# Reshaping an Antibody Interface on a Bacterial Nucleotidyltransferase Domain

The target was a polymerase beta nucleotidyltransferase domain-containing protein from Bacteria.

Target sequence: MRPPISNEVVDQEIGKAVDFLSHWPGVRRIWLFGSAAKGRRLDWRSDLDFAVEGMSSNERYRAWSELDERMRIPIDLVLLETADPAVRAEVLRWGKLLYEA

Starting antibody, heavy chain (VH) then light chain (VL), each numbered sequentially: VH: DVQLQESGPSLVKPSQTLSLTCSVTGDSITSGRWSWIRKFPGNRLEYMGYVADDEYLYYNPSLKSRISITRDTSKNQYYLDLNSVTTEDTATYYCANWGGQYWGQGTLVTVSA VL: DIVLTQSPATLSVTPGNSVSLSCRASQSIEIPPHWYQQKSHESPRLLIKYASELMSGIPSRFSGSGSGTDFTLSINSVETEDFGMYFCQQKGKNQATFGGGTKLEIK

In silico complex, binder last:
């Protein structure tokens, strides 16, 4: 069995992601969602799930790729405005708001 | 300025372990993911894997039983060990950051009796 | 397990002419590929990210395009400094895959 990723590493990586995404043009809000937002311990197969509001839809994959370059843990990036309804509901209901402009 | 430099032997005998060091300056290896890539004769590139934490890493499945990538954060270095090499492991070995912006100069390793 | 097929394997061109290099993915890819240049005795150099974003410092005669499975690197008015190998790369969550490369050489 693989050991979980330390909370210190996870917290550092979340902080990096918020710093990066909050400076991306147009971003108004950032959430953490998925397993990390529910307080579950992550392992090497996990990623960090972020949702943002305000980013132009044609910039999502560039933002994702540039953030991923800086991260020790793989990330997923969702635009709230274009997210699948189930994902949108999860983010708004159970996501952890990390940043609001 | 981020700089990467490979070091290690240029000649390894078959069945031995190929061991290389990447020394990083200008950035901390705790900042992200750090890769090994090799180029074979004939100009084919192969992504070998990365290390991001002592317990958080990825290995190319074609190498997974033979490869180990480790690091020493106090020296700001990371390492490649490739076990049980054959002449088909002859290649130029590169270290690079995951994003591909910074590469070492490369080191040719020849596997020969 | 995405395979990238680059064609042609070798492309001979007279300086001043324009060329296009093909990268074809075995299945549709969500994050568009990157392009690298590698000259003799040098390390790979990242030219283009996500199919079409030119990296800082790369001459504007380089451009990229494509979507889905078919991607193209274009060099308008090839210069002598452009000869060498060109690789496309797909990056997934953890893995990276390079194409087989195209050698650009003087005609």
């Amino acid at each position: 069995m693989r050991p979980p990723i330390s909370n210190e590493v996870v917290d550092q990586e979340i902080g990096k992601a918020v710093d990066f995404l909050s400076h991306w043009p147009g971003v108004r809000r950032i959430w953490l969602f998925g397993s990390a937002a529910k307080g579950r311990r992550l392992d090497w197969r996990s990623d960090l799930d972020f949702a943002v509001e305000g980013m132009s839809s044609n910039e999502r994959y560039r933002a994702w790729s540039e953030l991923d370059e800086r991260m020790r843990i793989p990330i997923d990036l969702v635009l709230l405005e274009t997210a699948d309804p189930a994902v949108r509901a999860e983010v708004l209901r159970w996501g952890k708001l990390l940043y609001e402009a | 300025d981020v700089q990467l430099q490979e070091s290690g032997p240029s000649l390894v005998k078959p069945s031995q372990t190929l061991s290389l060091t990447c020394s990083v300056t200008g950035d901390s290896i705790t900042s992200g993911r750090w890769s090994w890539i090799r180029k074979f004769p004939g100009n084919r590139l192969e992504y070998m894997g990365y290390v991001a934490d002592d317990e958080y890493l990825y290995y190319n499945p074609s190498l997974k039983s033979r490869i180990s990538i480790t690091r020493d954060t106090s020296k700001n270095q990371y390492y490649l060990d490739l076990n049980s090499v054959t002449t088909e492991d002859t290649a130029t070995y590169y270290c690079a950051n995951w994003g591909g912006q910074y590469w070492g100069q490369g080191t040719l390793v020849t596997v020969s009796a | 397990d995405i395979v990238l097929t680059q064609s042609p394997a070798t492309l001979s061109v007279t300086p001043g002419n324009s060329v296009s290099l093909s990268c074809r993915a075995s299945q549709s890819i969500e994050i568009p590929p990157h392009w690298y240049q590698q000259k003799s005795h040098e390390s790979p150099r990242l030219l283009i990210k996500y199919a079409s974003e030119l990296m800082s410092g790369i001459p504007s005669r380089f451009s990229g395009s494509g979507s889905g499975t078919d991607f193209t690197l274009s060099i308008n008015s090839v210069e002598t400094e452009d000869f060498g190998m060109y690789f496309c790369q797909q990056k997934g969550k953890n893995q990276a895959t390079f194409g087989g490369g195209t050698k650009l050489e003087i005609k």

Every structure and every effect on binding described here was computed by a structure prediction model; none was measured in a laboratory.

## Light-chain loops L1 and L3

Trial 1 made a single replacement in the starting design, the first incumbent: light I31L. I31 sat in the first light-chain loop, where its greasy side chain rested against W64 on a target helix.

The variant was predicted to bind about as well, so the incumbent stayed. L31 leaned on the target's S65 instead of W64, while heavy L57 gained a backbone hydrogen bond to R2. Leucine and isoleucine are equally nonpolar and the same size, which may be why little changed.

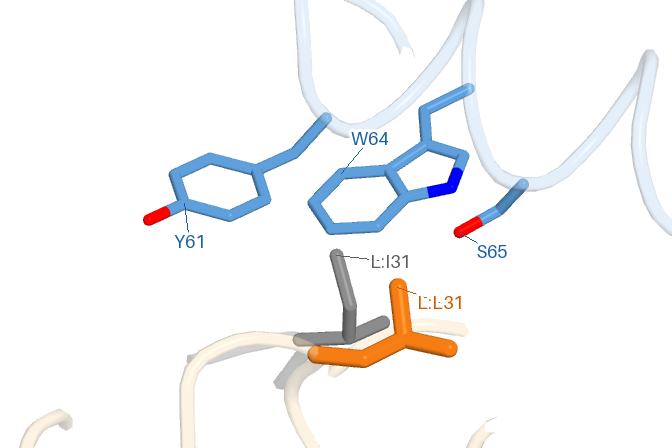
Light I31L beside the target's Y61, W64 and S65, with the old side chain in gray, the new one in orange and the target in blue. Dashes in these pictures mark polar contacts in a single prediction; only those that persist from model to model count as bonds in the text.

Trial 2 returned to the incumbent and made the replacement light N94Q. N94, in the third light-chain loop, only grazed the target's P74.

Again the predicted binding was about the same, and the incumbent was kept. The longer Q94 reached further, touching W44 and P74 and hydrogen-bonding to the backbone of W44. Those extra contacts brought no predicted gain, perhaps because holding a flexible side chain in place offset them.

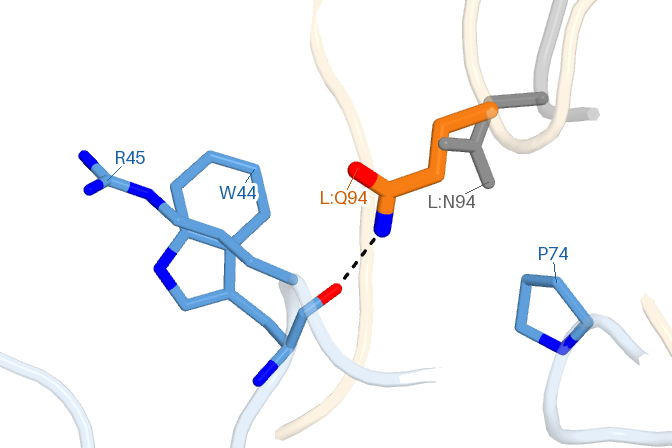
Light N94Q, with the target's W44, R45 and P74.

## Heavy-chain loops H1 and H2

Trial 3 combined three replacements: heavy S31F, D53K and E55S. In the incumbent, S31 made a backbone hydrogen bond to the target's K16, D53 lay lightly against V9 and R72, and E55 rested on P3.

This variant was predicted to bind more weakly and was set aside. None of the three new side chains could be placed reliably, so their contacts are unknown. Lysine would have brought positive charge toward R72, a possible source of repulsion, but the trial could not separate the three effects.

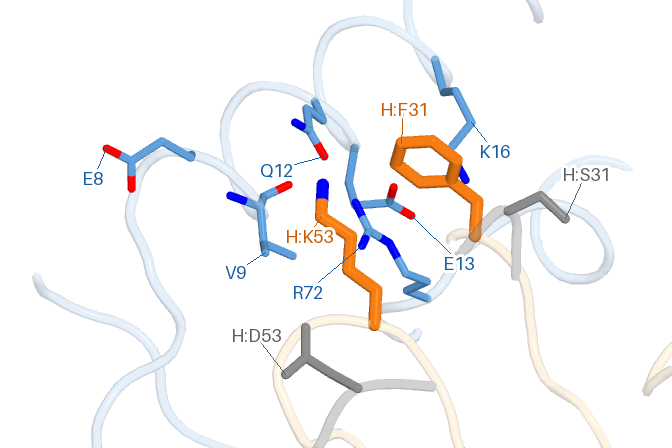
Heavy S31F and D53K laid onto the earlier design's pose, near the target's E8, V9, Q12, E13, K16 and R72.

Trial 4 also made three replacements: heavy S31N, E55F and L57T. S31 and E55 had the contacts just described, and L57 had no steady one.

The combination was predicted to bind better and became the new incumbent. F55 still covered P3, now with an aromatic ring, and T57 hydrogen-bonded to R2 through both its backbone and its side chain. N31 held no steady contact. A nonpolar ring against proline and a polar side chain beside arginine were both plausible contributors, though neither was tested alone.

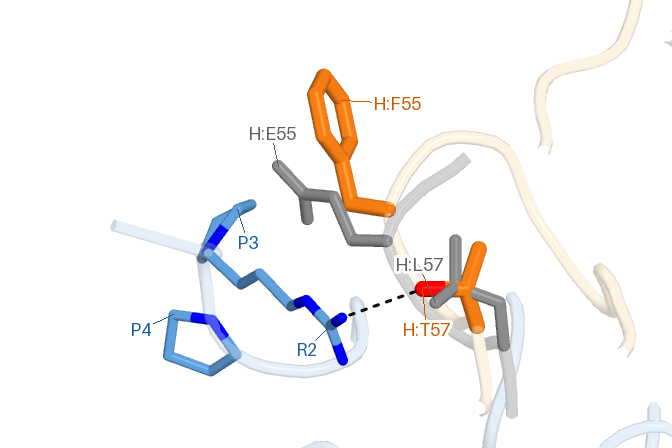
Heavy E55F and L57T at the target's R2, P3 and P4.

## Heavy-chain loop H3

Trial 5 made one replacement in the new incumbent: heavy G99S. G99 came only loosely near the target's E69, while its neighbor Q101 hydrogen-bonded to that same residue.

The variant was expected to be a weaker binder, and the incumbent remained. S99 now lay against E69, but the bond from Q101 disappeared. The added side chain may have taken up room that Q101 needed.

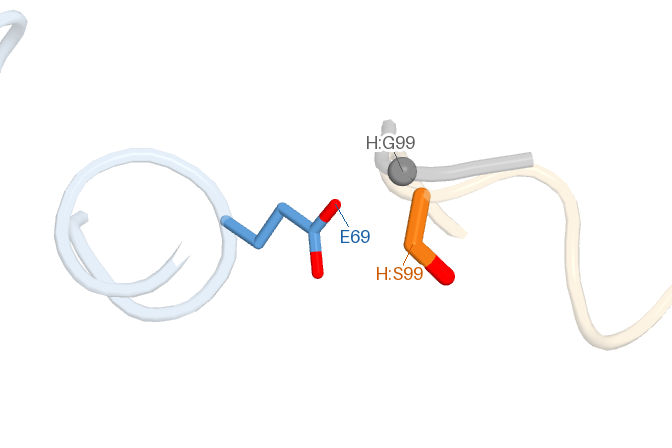
Heavy G99S beside the target's E69.

## Heavy A52 and the light-chain contact surface

Trial 6 joined heavy A52E with light Y50H and K93R. A52 touched the target's R72; Y50 lay on Y61 and S65; K93 formed a salt bridge with D47 and also touched P74.

Predicted binding fell sharply, and the incumbent stood. No reliable position emerged for any of the three new side chains, so the contacts offered no explanation and the blame could not be divided.

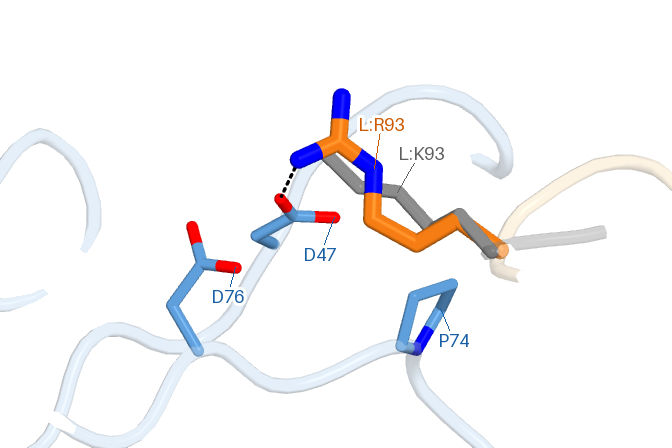
Light K93R near the target's D47, P74 and D76.

Trial 7 made heavy A52Q alone, at the same small residue facing R72.

It was predicted to bind worse, so the incumbent was retained. Q52 hydrogen-bonded to the backbone of M71, and heavy D53 and F55 gained contact with W44, as W98 did with E69. Against that, heavy R33 lost its hydrogen bonds to the backbones of D68 and M71, and Y56 came away from I5. The bulkier glutamine probably crowded an arrangement that suited alanine.

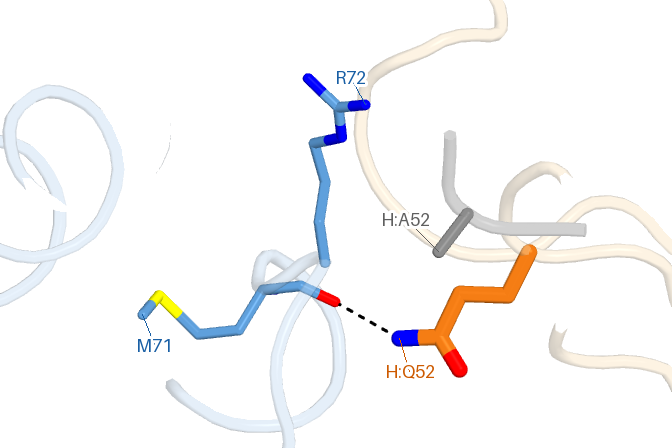
Heavy A52Q with the target's M71 and R72.

Trial 8 made light Y50D, exchanging the ring that lay on Y61 and S65 for a short, acidic side chain.

The variant was predicted to bind about equally well, and the incumbent did not change. D50 kept contact with Y61 and hydrogen-bonded to S65, but light I31 lost its hold on Y61. The new polar bond may roughly have paid for the lost nonpolar contact.

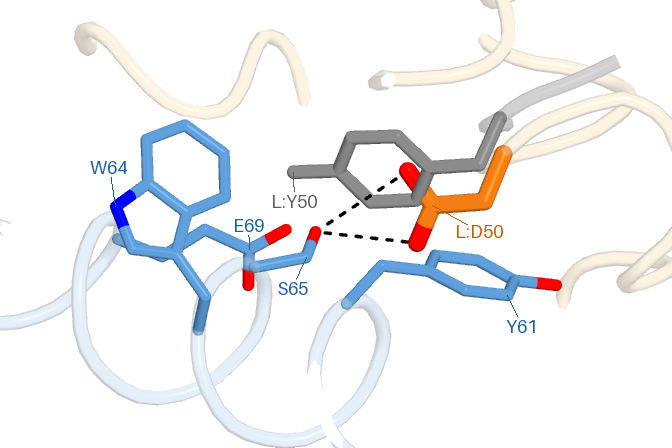
Light Y50D among the target's Y61, W64, S65 and E69.

Trial 9 made light K93D, reversing the charge at the residue that paired with D47.

It was predicted to bind far more weakly and was not carried forward. D93 sat near D47 with the same negative charge, and light I31 again lost contact with Y61. Replacing attraction with repulsion was the likely main cause.

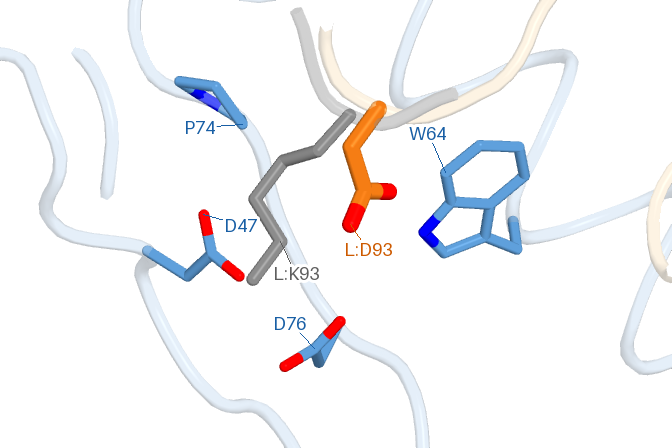
Light K93D facing the target's D47, W64, P74 and D76.

Trial 10 combined heavy A52S with light P32G and K93R. A52 still touched R72, P32 rested on Y61, and K93 made its salt bridge with D47 alongside P74.

The set was predicted to bind more weakly, leaving the incumbent in place. S52 kept touching R72 and added a hydrogen bond to its backbone, R93 preserved the salt bridge with D47, and light Y50 gained a backbone hydrogen bond to Y61. G32, however, had no steady contact. Glycine has no side chain to cover Y61, which may have contributed, but the three replacements were not separated.

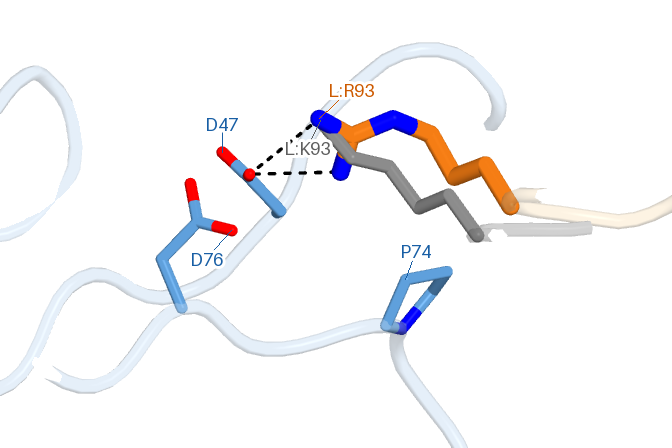
Light K93R with the target's D47, P74 and D76.

## Light-chain residue 31

Trial 11 made light I31V, trimming the nonpolar side chain that touched Y61 and W64.

This variant was predicted to bind far better and became the incumbent. V31 kept both contacts, and light K91 gained a salt bridge with E69. That pairing of opposite charges may have helped, but the contacts alone hardly accounted for so large a predicted gain.

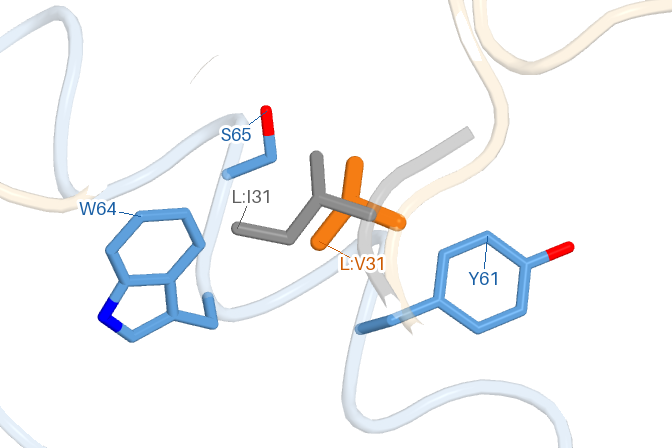
Light I31V at the target's Y61, W64 and S65, with the old binder laid onto the new pose.

Trial 12 combined heavy Y56V with light V31M and Y50F. Y56 touched I5 and W44, V31 lay on Y61 and W64, and Y50 touched Y61, R62, S65 and E66 while hydrogen-bonding to the last two.

The triple variant was predicted to bind worse, and the incumbent held. V56 kept I5 only, M31 kept W64 only, and F50 kept Y61 and S65. Salt bridges from light E30, K49 and E53 to R60, E66 and R62 were lost, while heavy D27 gained one with R70, heavy N31 touched R70 and heavy R33 touched P74. Phenylalanine lacks tyrosine's hydroxyl and so could not replace its hydrogen bonds, a likely part of the loss.

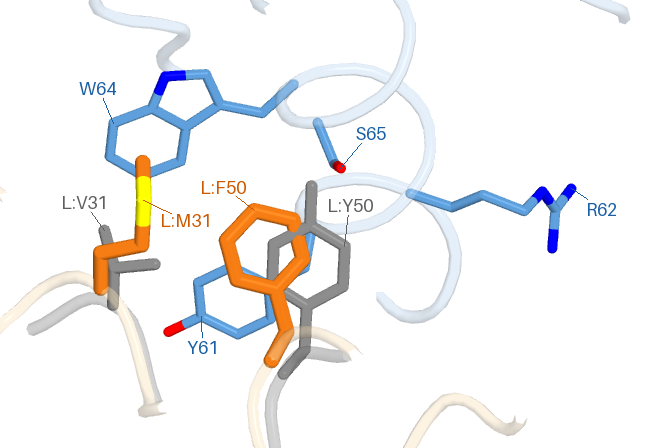
Light Y50F and V31M around the target's Y61, R62, W64 and S65, with the old binder laid onto the new pose.

## Heavy G32 and Y56

Trial 13 made heavy G32N. G32, in the first heavy-chain loop, lay loosely near K16, R70, M71 and R72.

It was expected to be a weaker binder, and the incumbent was kept. N32 had only slight contact with E69 and R72, while heavy T30 gained a backbone hydrogen bond to R72. Nothing in these contacts clearly explained the loss.

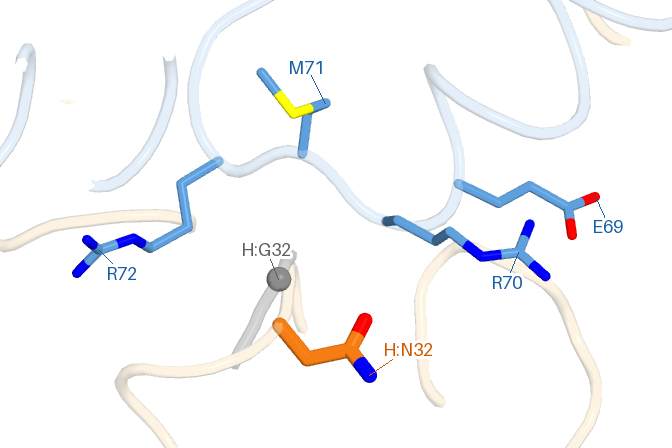
Heavy G32N near the target's E69, R70, M71 and R72.

Trial 14 put a much larger side chain at the same position: heavy G32W.

Predicted binding was about unchanged, and the incumbent stayed. W32 lay against R70, and backbone hydrogen bonds formed from heavy T30 to R72 and from N31 to K16. The wide ring evidently found room, though its added contacts gave no predicted advantage.

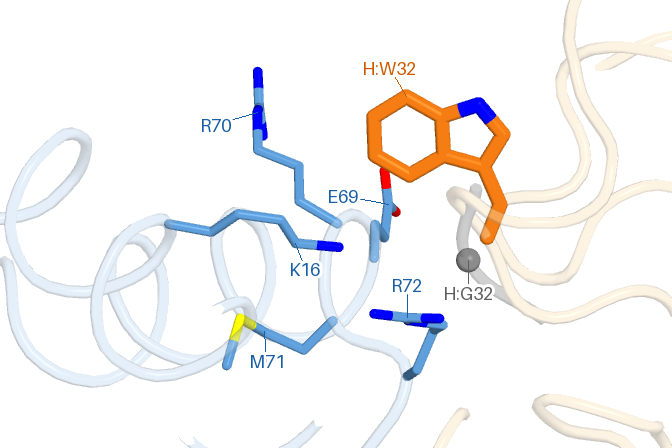
Heavy G32W near the target's K16, E69, R70, M71 and R72.

Trial 15 made heavy Y56I, at the second-loop residue that touched I5 and W44.

The variant was predicted to strengthen binding and became the incumbent. I56 kept I5 and gave up W44. A purely nonpolar side chain may simply have suited isoleucine better than tyrosine did.

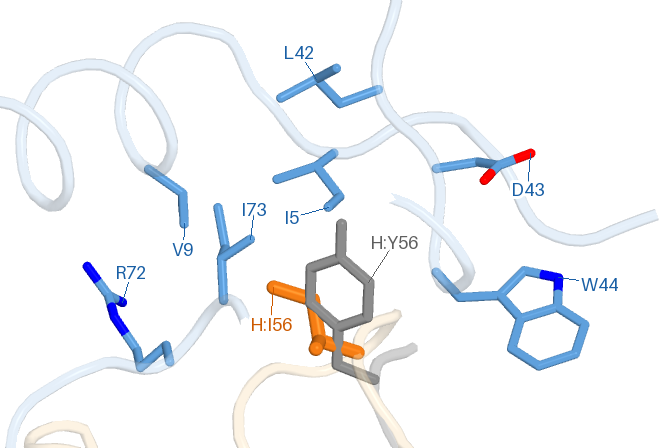
Heavy Y56I with the target's I5, V9, L42, D43, W44, R72 and I73.

## The complete interface

The best design overall was the one from trial 15, carrying heavy S31N, E55F, Y56I and L57T with light I31V. It was predicted to bind far better than the starting design.

Final antibody, heavy chain then light chain: VH: DVQLQESGPSLVKPSQTLSLTCSVTGDSITNGRWSWIRKFPGNRLEYMGYVADDFITYYNPSLKSRISITRDTSKNQYYLDLNSVTTEDTATYYCANWGGQYWGQGTLVTVSA VL: DIVLTQSPATLSVTPGNSVSLSCRASQSIEVPPHWYQQKSHESPRLLIKYASELMSGIPSRFSGSGSGTDFTLSINSVETEDFGMYFCQQKGKNQATFGGGTKLEIK

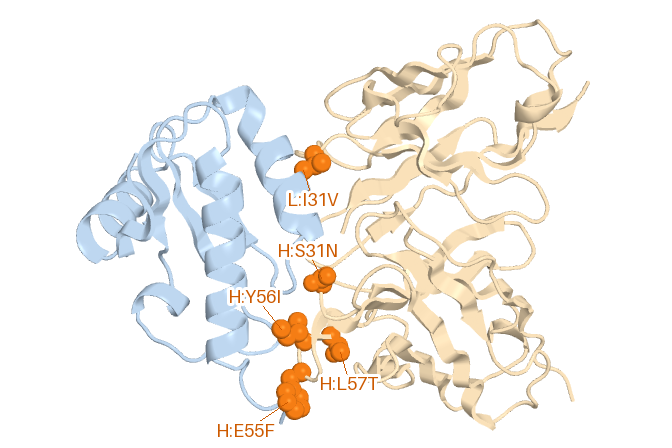
The whole final complex, with the target in pale blue, the binder in pale orange and the side chains that differ from the start as orange spheres.

## What this target wanted from a binder

The predictions favored a positive charge at light 93, facing D47 and D76. Aspartate there was strongly disfavored; arginine was tried only alongside other replacements, so its own effect stayed open. At light 31, a small nonpolar side chain was favored against Y61 and W64: valine far outdid isoleucine, leucine merely matched isoleucine, and methionine appeared only in a weaker combination. Light 50 did well with tyrosine, though aspartate matched it in an earlier design.

On the heavy chain, R33 paired with D68, and position 52 favored small alanine, since glutamine was predicted to cost binding. Nonpolar isoleucine suited 56, against I5. Phenylalanine at 55, over P3, and threonine at 57, beside R2, were favored as part of a group. Glycine was the safer choice at 99. At 32, tryptophan was tolerated but asparagine was not, so size alone was no guide.

The main things to avoid were negative charge facing D47, bulk at heavy 52, and the assumption that more contacts meant tighter predicted binding.